Side-chain replacements in an antibody Fv directed at a stress-response A/B barrel protein

The target is a stress-response A/B barrel domain-containing protein from Actinomycetospora, possibly one domain of a longer chain. Its site combines a helical face with neighbouring loops and the edge of a strand. Every structure and binding effect described here is predicted by computation, and none is measured.

Target sequence: MAVTHVVTFSWVEGTSAATVEGILANLQEWIDRKEGLEGLTAWQAGPDLGVNEGNASFAVSASFTDRDAYLRYRDHPEHKKIIAEQIAPLIAARSAVQFEH

Starting Fv: VH: DVQLQESGPSLVKPSQTLSLTCSVTGDDDTDLAWSWIRKFPGNRLEYMGYVFLYDITFYNPSLKSRISITRDTSKNQYYLDLNSVTTEDTATYYCANNLDVYWGQGTLVTVSA VL: DIVLTQSPATLSVTPGNSVSLSCRASQSIEENLHWYQQKSHESPRLLIKYASKQNSGIPSRFSGSGSGTDFTLSINSVETEDFGMYFCQQQLSAPFTFGGGTKLEIK

Computed backbone of the complex, before any changes:
């Protein structure tokens, strides 16, 4: 069963667009290396468009051939490093779901 | 309103492990990371590290071989372990939420023979 | 590690006068600079976040400015309750380092 992971973030007040762009660039660079990411079939991320009230600030959507591919992505050392060093300190809110399709 | 309170021993002998607990009350489940910071004699502050969701941690490289930060969500507590302490680890230890908006009262830990 | 250098180390002021405290970063941290006050026997109190944004409940006499590497905390008309230590902290890149502090004391 294919798996899709969706996560949304709301950044802490005052987080600059330049900081968010830097985080996105680091995530994209990691994804583009494709090391240890077997079964990743799609990956997209970006800031919210700002056209609806109540939305989160940023989202990642990623798809995988199976649950094990998602777990390799989740537990990937570079993923954890980016989260611990750059993302976690700036998150005011987070919501996530993984589903089969 | 989030409230944080540190607890643990005030005196630890050299080479032992310093273990502290941070108890959190009033949390509305929006806090995602839990930090430890210490203040040395002479007013120097050092960010020690934090624990995030899924037990993802960041540790200050100056402490990485000695520090462990863990969390028990069922008790709404998180913990600091600092191994192999010396007198240079004497400091006031604070727990804080990840943006340092809310700090505990601080606990002085003295490392002395 | 990003190094933050605060100056002066000690600042003596008569209440009612205005002061400025400096924090300089070893590399650009954009606006990711926060200011804390710590009075004797108290926990640090967040005053200014992201260089210039007052935290909730902070008196308007506290203001912050700067970006990149050079930052200033200004206290307009210092009150006796303002004496204590002031620290800057960067939160762009872990470890989130602190400056060495400025002691604000009565002249």
């Amino acid at each position: 069963m294919a798996v899709t992971h969706v996560v949304t973030f709301s950044w802490v007040e005052g987080t600059s667009a330049a900081t968010v762009e830097g985080i996105l660039a680091n995530l994209q660079e990691w994804i583009d290396r494709k090391e240890g990411l077997e079964g990743l079939t799609a990956w997209q991320a970006g800031p919210d468009l700002g056209v609806n009230e109540g939305n989160a600030s940023f989202a990642v959507s990623a798809s995988f051939t199976d649950r094990d591919a998602y777990l390799r992505y989740r537990d990937h050392p570079e993923h954890k490093k980016i989260i611990a060093e750059q993302i976690a300190p700036l998150i005011a809110a987070r919501s996530a779901v993984q589903f089969e399709h | 309103d989030v409230q944080l309170q540190e607890s643990g021993p005030s005196l630890v002998k050299p080479s032992q492990t310093l273990s502290l607990t941070c108890s959190v009350t009033g949390d509305d489940d929006t806090d995602l990371a839990w930090s430890w910071i210490r203040k040395f004699p002479g007013n120097r502050l050092e960010y020690m590290g934090y624990v995030f969701l899924y037990d993802i941690t960041f540790y200050n490289p100056s402490l990485k071989s000695r520090i462990s930060i863990t969390r028990d969500t069922s008790k709404n507590q998180y913990y600091l372990d600092l191994n192999s302490v010396t007198t240079e680890d004497t400091a006031t230890y604070y727990c804080a939420n990840n943006l340092d908006v809310y700090w505990g009262q601080g606990t002085l830990v003295t490392v002395s023979a | 590690d990003i190094v933050l250098t605060q100056s002066p180390a000690t600042l003596s002021v008569t209440p009612g006068n205005s002061v400025s405290l400096s924090c300089r970063a070893s590399q650009s941290i954009e606006e990711n600079l926060h200011w804390y006050q710590q009075k004797s026997h108290e926990s640090p109190r967040l005053l200014i976040k992201y260089a210039s944004k007052q935290n909730s409940g902070i008196p308007s006499r506290f203001s912050g400015s700067g970006s990149g590497t050079d930052f200033t905390l200004s206290i307009n008309s210092v009150e006796t309750e303002d004496f204590g230590m002031y620290f800057c902290q960067q939160q762009l890149s872990a470890p989130f380092t602190f400056g060495g502090g400025t002691k604000l004391e009565i002249k």

Numbering is sequential along each chain. Residues marked VH or VL belong to the antibody, and all others to the target. Initially, VH CDR-H2 lies against Lys80, Ile83, Ala84, Glu85, Ala88, Pro89 and Arg94, while VL meets Val12 to Gly14, Ser16, Thr19 and Pro89. Each mutant is built on, and compared with, the best design so far, called the template.

For the VH Leu32Met + Tyr50Asp + Leu53Asn + Tyr54Gly mutant, binding probably deteriorates sharply. In the template, VH Tyr50 hydrogen-bonds to the Ala84 backbone and rests on Ala84, Ala88 and Pro89. VH Leu53 lies against Arg94, and VH Leu32 and Tyr54 graze Ile91 and Arg94, respectively. The mutant cannot be placed reliably on the target. Losing two aromatic rings and putting a charge beside a nonpolar patch are plausible causes, but the four replacements cannot be separated.

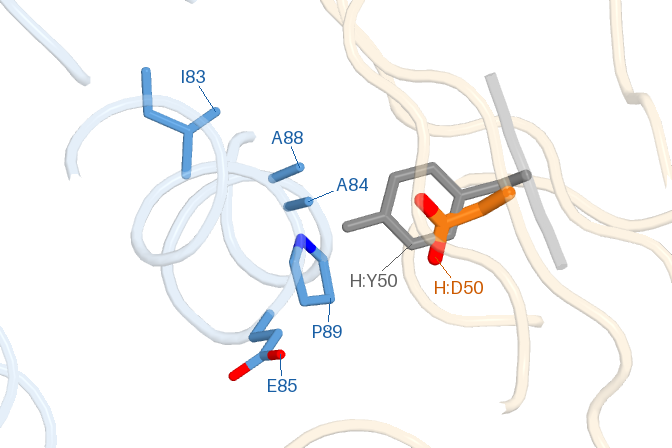
VH Tyr50Asp near Ala84, Ala88 and Pro89, with the old side chain gray, the new one orange and target residues blue. Dashes in these pictures mark polar contacts in a single prediction; some don't hold up in repeat predictions, and the text doesn't count them.

VH Ile56Ala brings a large rise in predicted affinity. Isoleucine at this CDR-H2 position contacts Lys80, Ile83 and Ala84, and alanine keeps only the first two. VH Tyr54, however, now reaches His79 and Ile83 and forms a backbone hydrogen bond to Lys80, although VL Glu30 loses its bond to Thr19. The smaller side chain seems to let the loop settle against the helix. This mutant becomes the template.

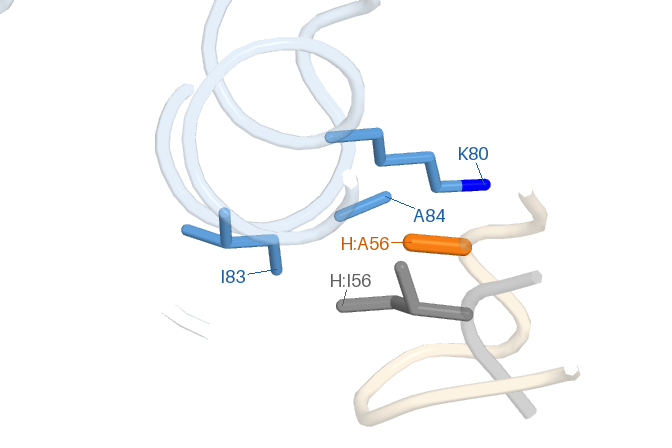
VH Ile56Ala beside Lys80, Ile83 and Ala84.

With VH Leu53Met in place, predicted binding is weaker than for the template. Both side chains lie against Arg94, but the adjacent VH Tyr54 loses contact with Ile83. Branched leucine may support the loop better than flexible methionine does.

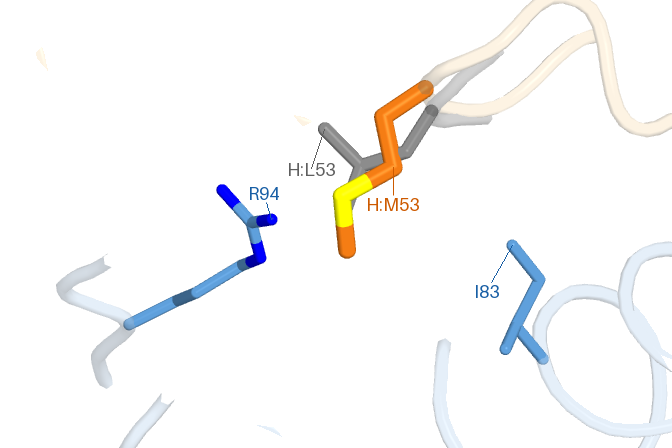
VH Leu53Met with Ile83 and Arg94.

For VH Tyr50Lys + Phe52Ser + Leu53Ile + VL Tyr50Phe, binding is expected to deteriorate greatly, and no reliable pose emerges. The template uses VH Tyr50 at Ala84 and Ala88, VH Phe52 at Ile83, Ala88 and Ile91, VH Leu53 at Arg94, and VL Tyr50 at Val12. Lysine and serine seem poor substitutes for rings on this nonpolar surface, though no single replacement can be blamed.

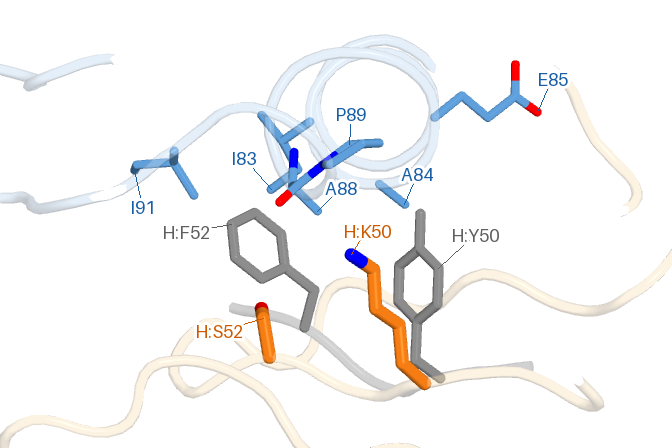
VH Tyr50Lys + Phe52Ser near Ile83, Ala84, Ala88 and Ile91, with the mutant laid onto the template's pose.

VH Tyr54Lys sends computed affinity steeply down. The tyrosine lies against Arg74, His79 and Ile83 and hydrogen-bonds to Arg94, as well as to Lys80 through the backbone. Lysine instead brings a positive charge close to Arg74. Repulsion and loss of the ring probably outweigh a new salt bridge between VH Asp55 and Lys80.

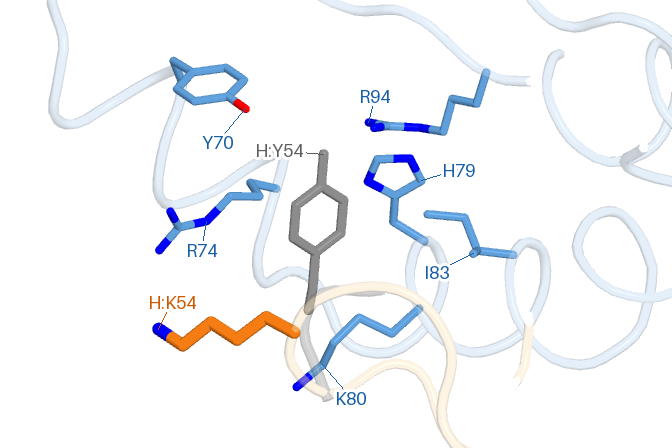
VH Tyr54Lys among Arg74, His79, Lys80, Ile83 and Arg94.

With VH Leu53Arg + Leu99Met + VL Tyr50Ile + Phe96Leu in place, modelled binding is far weaker, and the position of the Fv is uncertain. In the template, VH Leu53 meets Arg94, VL Tyr50 meets Val12, and VH Leu99 and VL Phe96 both contact Pro89. An arginine facing Arg94 could be repelled, but that effect is not isolated from the others.

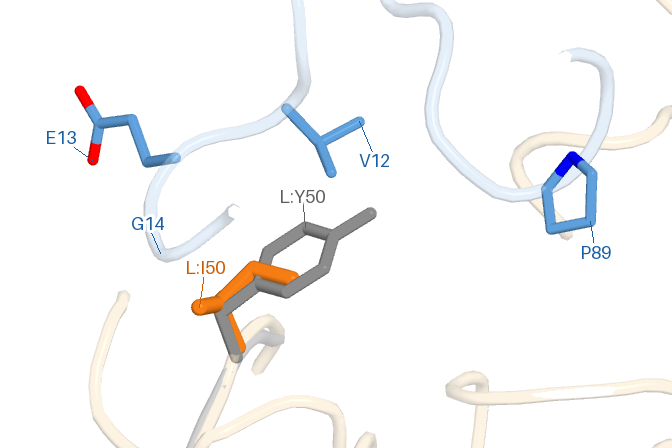
VL Tyr50Ile near Val12, Glu13 and Gly14, with the mutant laid onto the template's pose.

For the VL Leu92Phe mutant, binding probably improves. This CDR-L3 leucine has no lasting contact with the target, whereas phenylalanine brushes Thr19 and Pro89, and VL Glu30 gains a hydrogen bond to Ser16. The larger ring may steady this edge of the interface, although such light contacts explain the gain only in part. The replacement is carried forward.

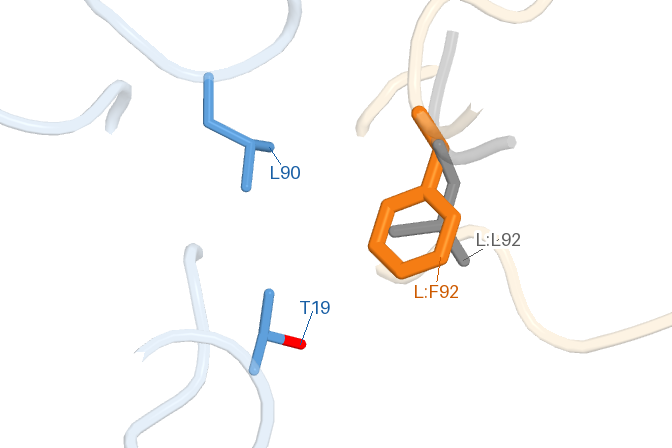
VL Leu92Phe near Thr19 and Leu90.

VL Phe96Leu leaves predicted affinity essentially flat. The shorter side chain gives up the contact with Pro89, but VL Gln91 moves against that proline and hydrogen-bonds to its backbone. VH Tyr54 also loses its backbone bond to Lys80. Gains and losses appear to cancel, and the template keeps phenylalanine.

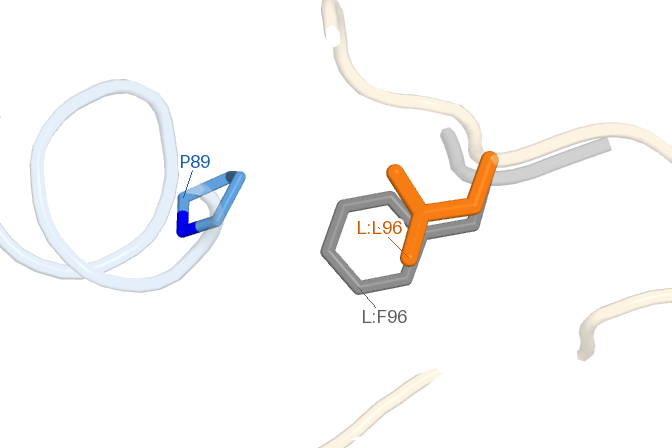
VL Phe96Leu beside Pro89.

With VL Asn32His in place, computed binding is about the same as for the template. The CDR-L1 asparagine only skims Val12, Pro89 and Leu90, and histidine skims Gly14, Thr15 and Leu90. Neither polar side chain engages firmly, which may explain the indifference. Asparagine stays.

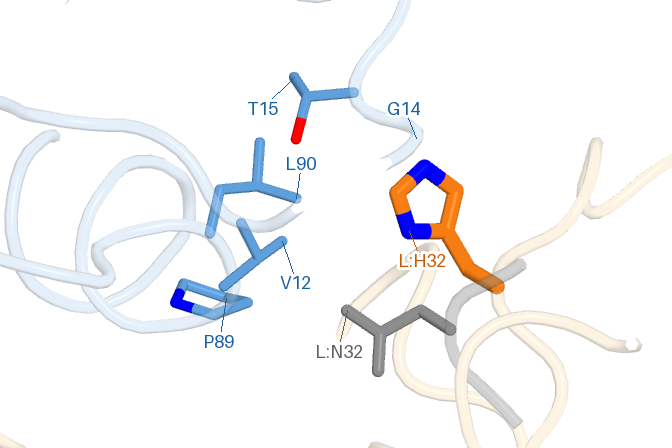
VL Asn32His among Val12, Gly14, Thr15, Pro89 and Leu90.

For the VL Tyr50Trp mutant, binding probably deteriorates. The CDR-L2 tyrosine rests on Val12, and tryptophan adds Gly14 and Leu90. Across the interface, however, VH Tyr54 loses its backbone bond to Lys80. The bulkier ring may shift the whole Fv, but the same bond is lost without penalty in VL Phe96Leu, so the contacts do not fully explain the decline.

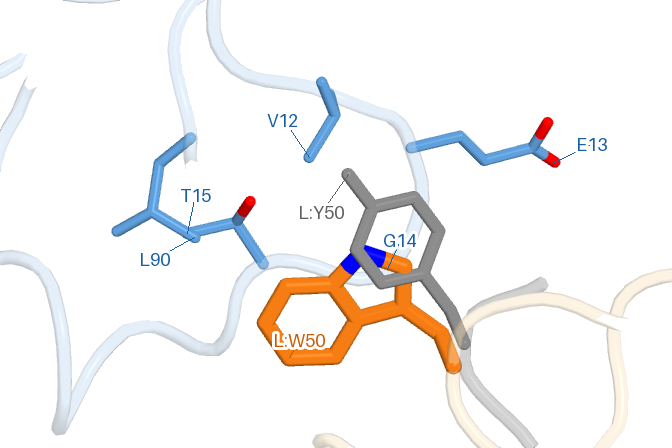
VL Tyr50Trp near Val12, Gly14 and Leu90, with the template laid onto the new pose.

VH Phe58Ala + Asn98Gln + Leu99Gln + VL Ser93Met raises predicted affinity. In the current template, neither CDR-H3 residue, VH Asn98 or Leu99, holds a persistent contact; as glutamines, both hydrogen-bond to the Ile91 backbone. Their length and amide ends seem suited to reaching exposed main chain. VH Ala58 sits against Ala84, where phenylalanine only grazed Ala84 and Glu85, and VH Leu32 gains contact with Arg94. VL position 93 makes no stable contact before or after. Credit cannot be divided, and all four replacements enter the template.

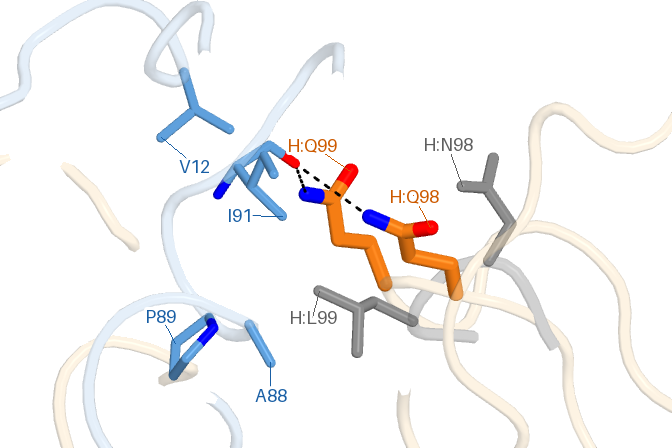
VH Asn98Gln + Leu99Gln near Ala88, Pro89 and Ile91.

With VH Ala56Ile in place, predicted binding is much weaker than for the template. The restored isoleucine adds Ala84 to the Lys80 and Ile83 contacts, and VH Leu32 reaches Ile91. Yet VH Phe52 loses Ile91, and VH Tyr54 loses His79 and Ile83. This mirrors VH Ile56Ala and supports the inference that bulk here holds the neighbouring rings off the target.

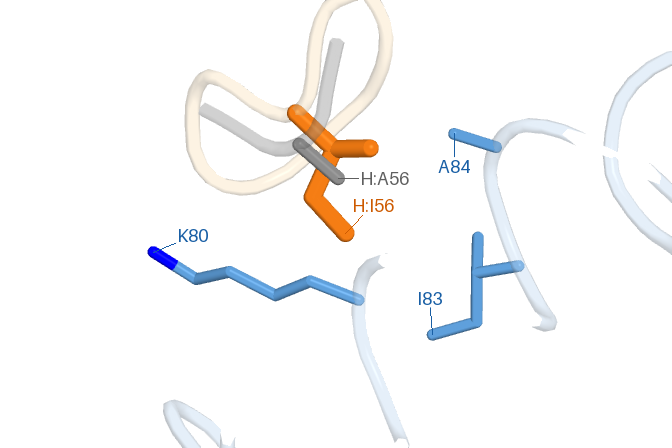
VH Ala56Ile beside Lys80, Ile83 and Ala84.

For the VH Phe52Val mutant, binding is likely to deteriorate. Phenylalanine spans Ile83, Ala88 and Ile91, while valine reaches only Ala84 and Ala88. Nearby, VH Tyr50 loses Ala88, VH Tyr54 loses His79, and VH Ala56 loses Ile83. Nonpolar character alone appears insufficient, as the patch seems to need the ring's reach.

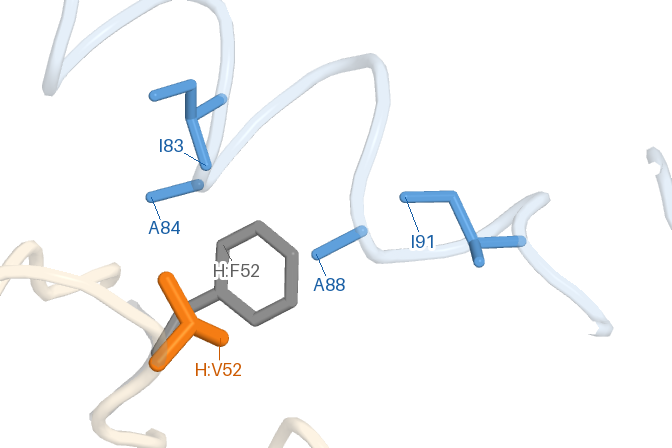
VH Phe52Val among Ile83, Ala84, Ala88 and Ile91.

VL Lys53Thr leaves computed affinity about level. A salt bridge from this CDR-L2 position to Glu13 gives way to a hydrogen bond with the same residue. Either polar pairing seems adequate, and lysine is retained.

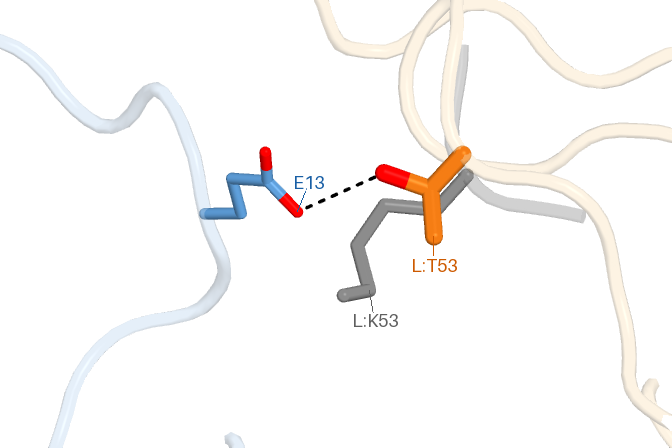
VL Lys53Thr beside Glu13.

With VH Tyr54Lys introduced into the present template, predicted binding is again far weaker. The ring's contacts with Arg74, His79 and Ile83 and its hydrogen bond to Arg94 are exchanged for a like charge near Arg74. VH Asp55 again pairs with Lys80, but VH Leu32 loses Arg94, VH Ala56 loses Ile83, and VH Gln98 loses its bond to Ile91. The mismatch thus appears in both backgrounds.

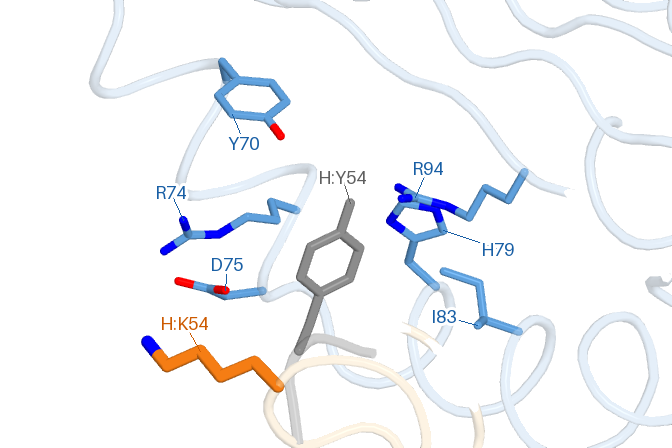
VH Tyr54Lys among Arg74, His79, Ile83 and Arg94.

The best design overall carries VH Ile56Ala + Phe58Ala + Asn98Gln + Leu99Gln + VL Leu92Phe + Ser93Met. It is predicted to bind far better than the starting Fv, and its interface is modelled with confidence.

Its sequence is: VH: DVQLQESGPSLVKPSQTLSLTCSVTGDDDTDLAWSWIRKFPGNRLEYMGYVFLYDATAYNPSLKSRISITRDTSKNQYYLDLNSVTTEDTATYYCANQQDVYWGQGTLVTVSA VL: DIVLTQSPATLSVTPGNSVSLSCRASQSIEENLHWYQQKSHESPRLLIKYASKQNSGIPSRFSGSGSGTDFTLSINSVETEDFGMYFCQQQFMAPFTFGGGTKLEIK

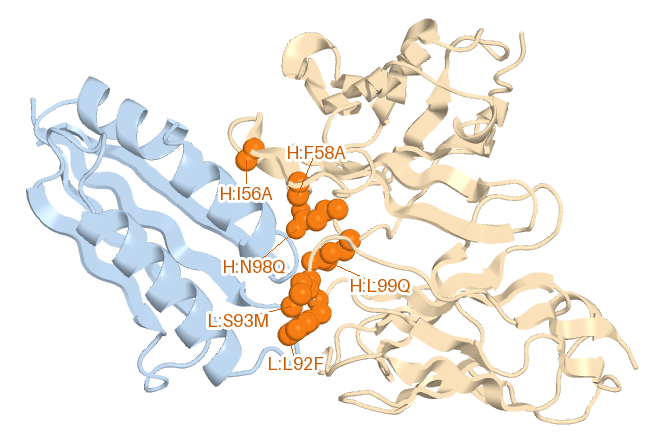
The whole final complex, with the target pale blue, the Fv pale orange and side chains that differ from the start as orange spheres.

The predictions favor an interface carried by CDR-H2: phenylalanine at VH 52 across Ile83, Ala88 and Ile91, tyrosine at VH 54 among Arg74, His79, Ile83 and Arg94, and a small residue at VH 56 that appears to let both rings seat. Leucine is preferred to methionine at VH 53. VH Tyr50 at Ala84, alanine at VH 58 and the glutamines at VH 98 and 99 that bond to the Ile91 backbone also belong to the favored arrangement, although these positions are changed only in combination. In VL, the predictions favor phenylalanine at 92 and tyrosine over tryptophan at 50, while 32, 53 and 96 tolerate the alternatives tried. They argue against positive charge near Arg74, bulk at VH 56, stripping the CDR-H2 rings, and adding local contacts at the cost of the surrounding fit.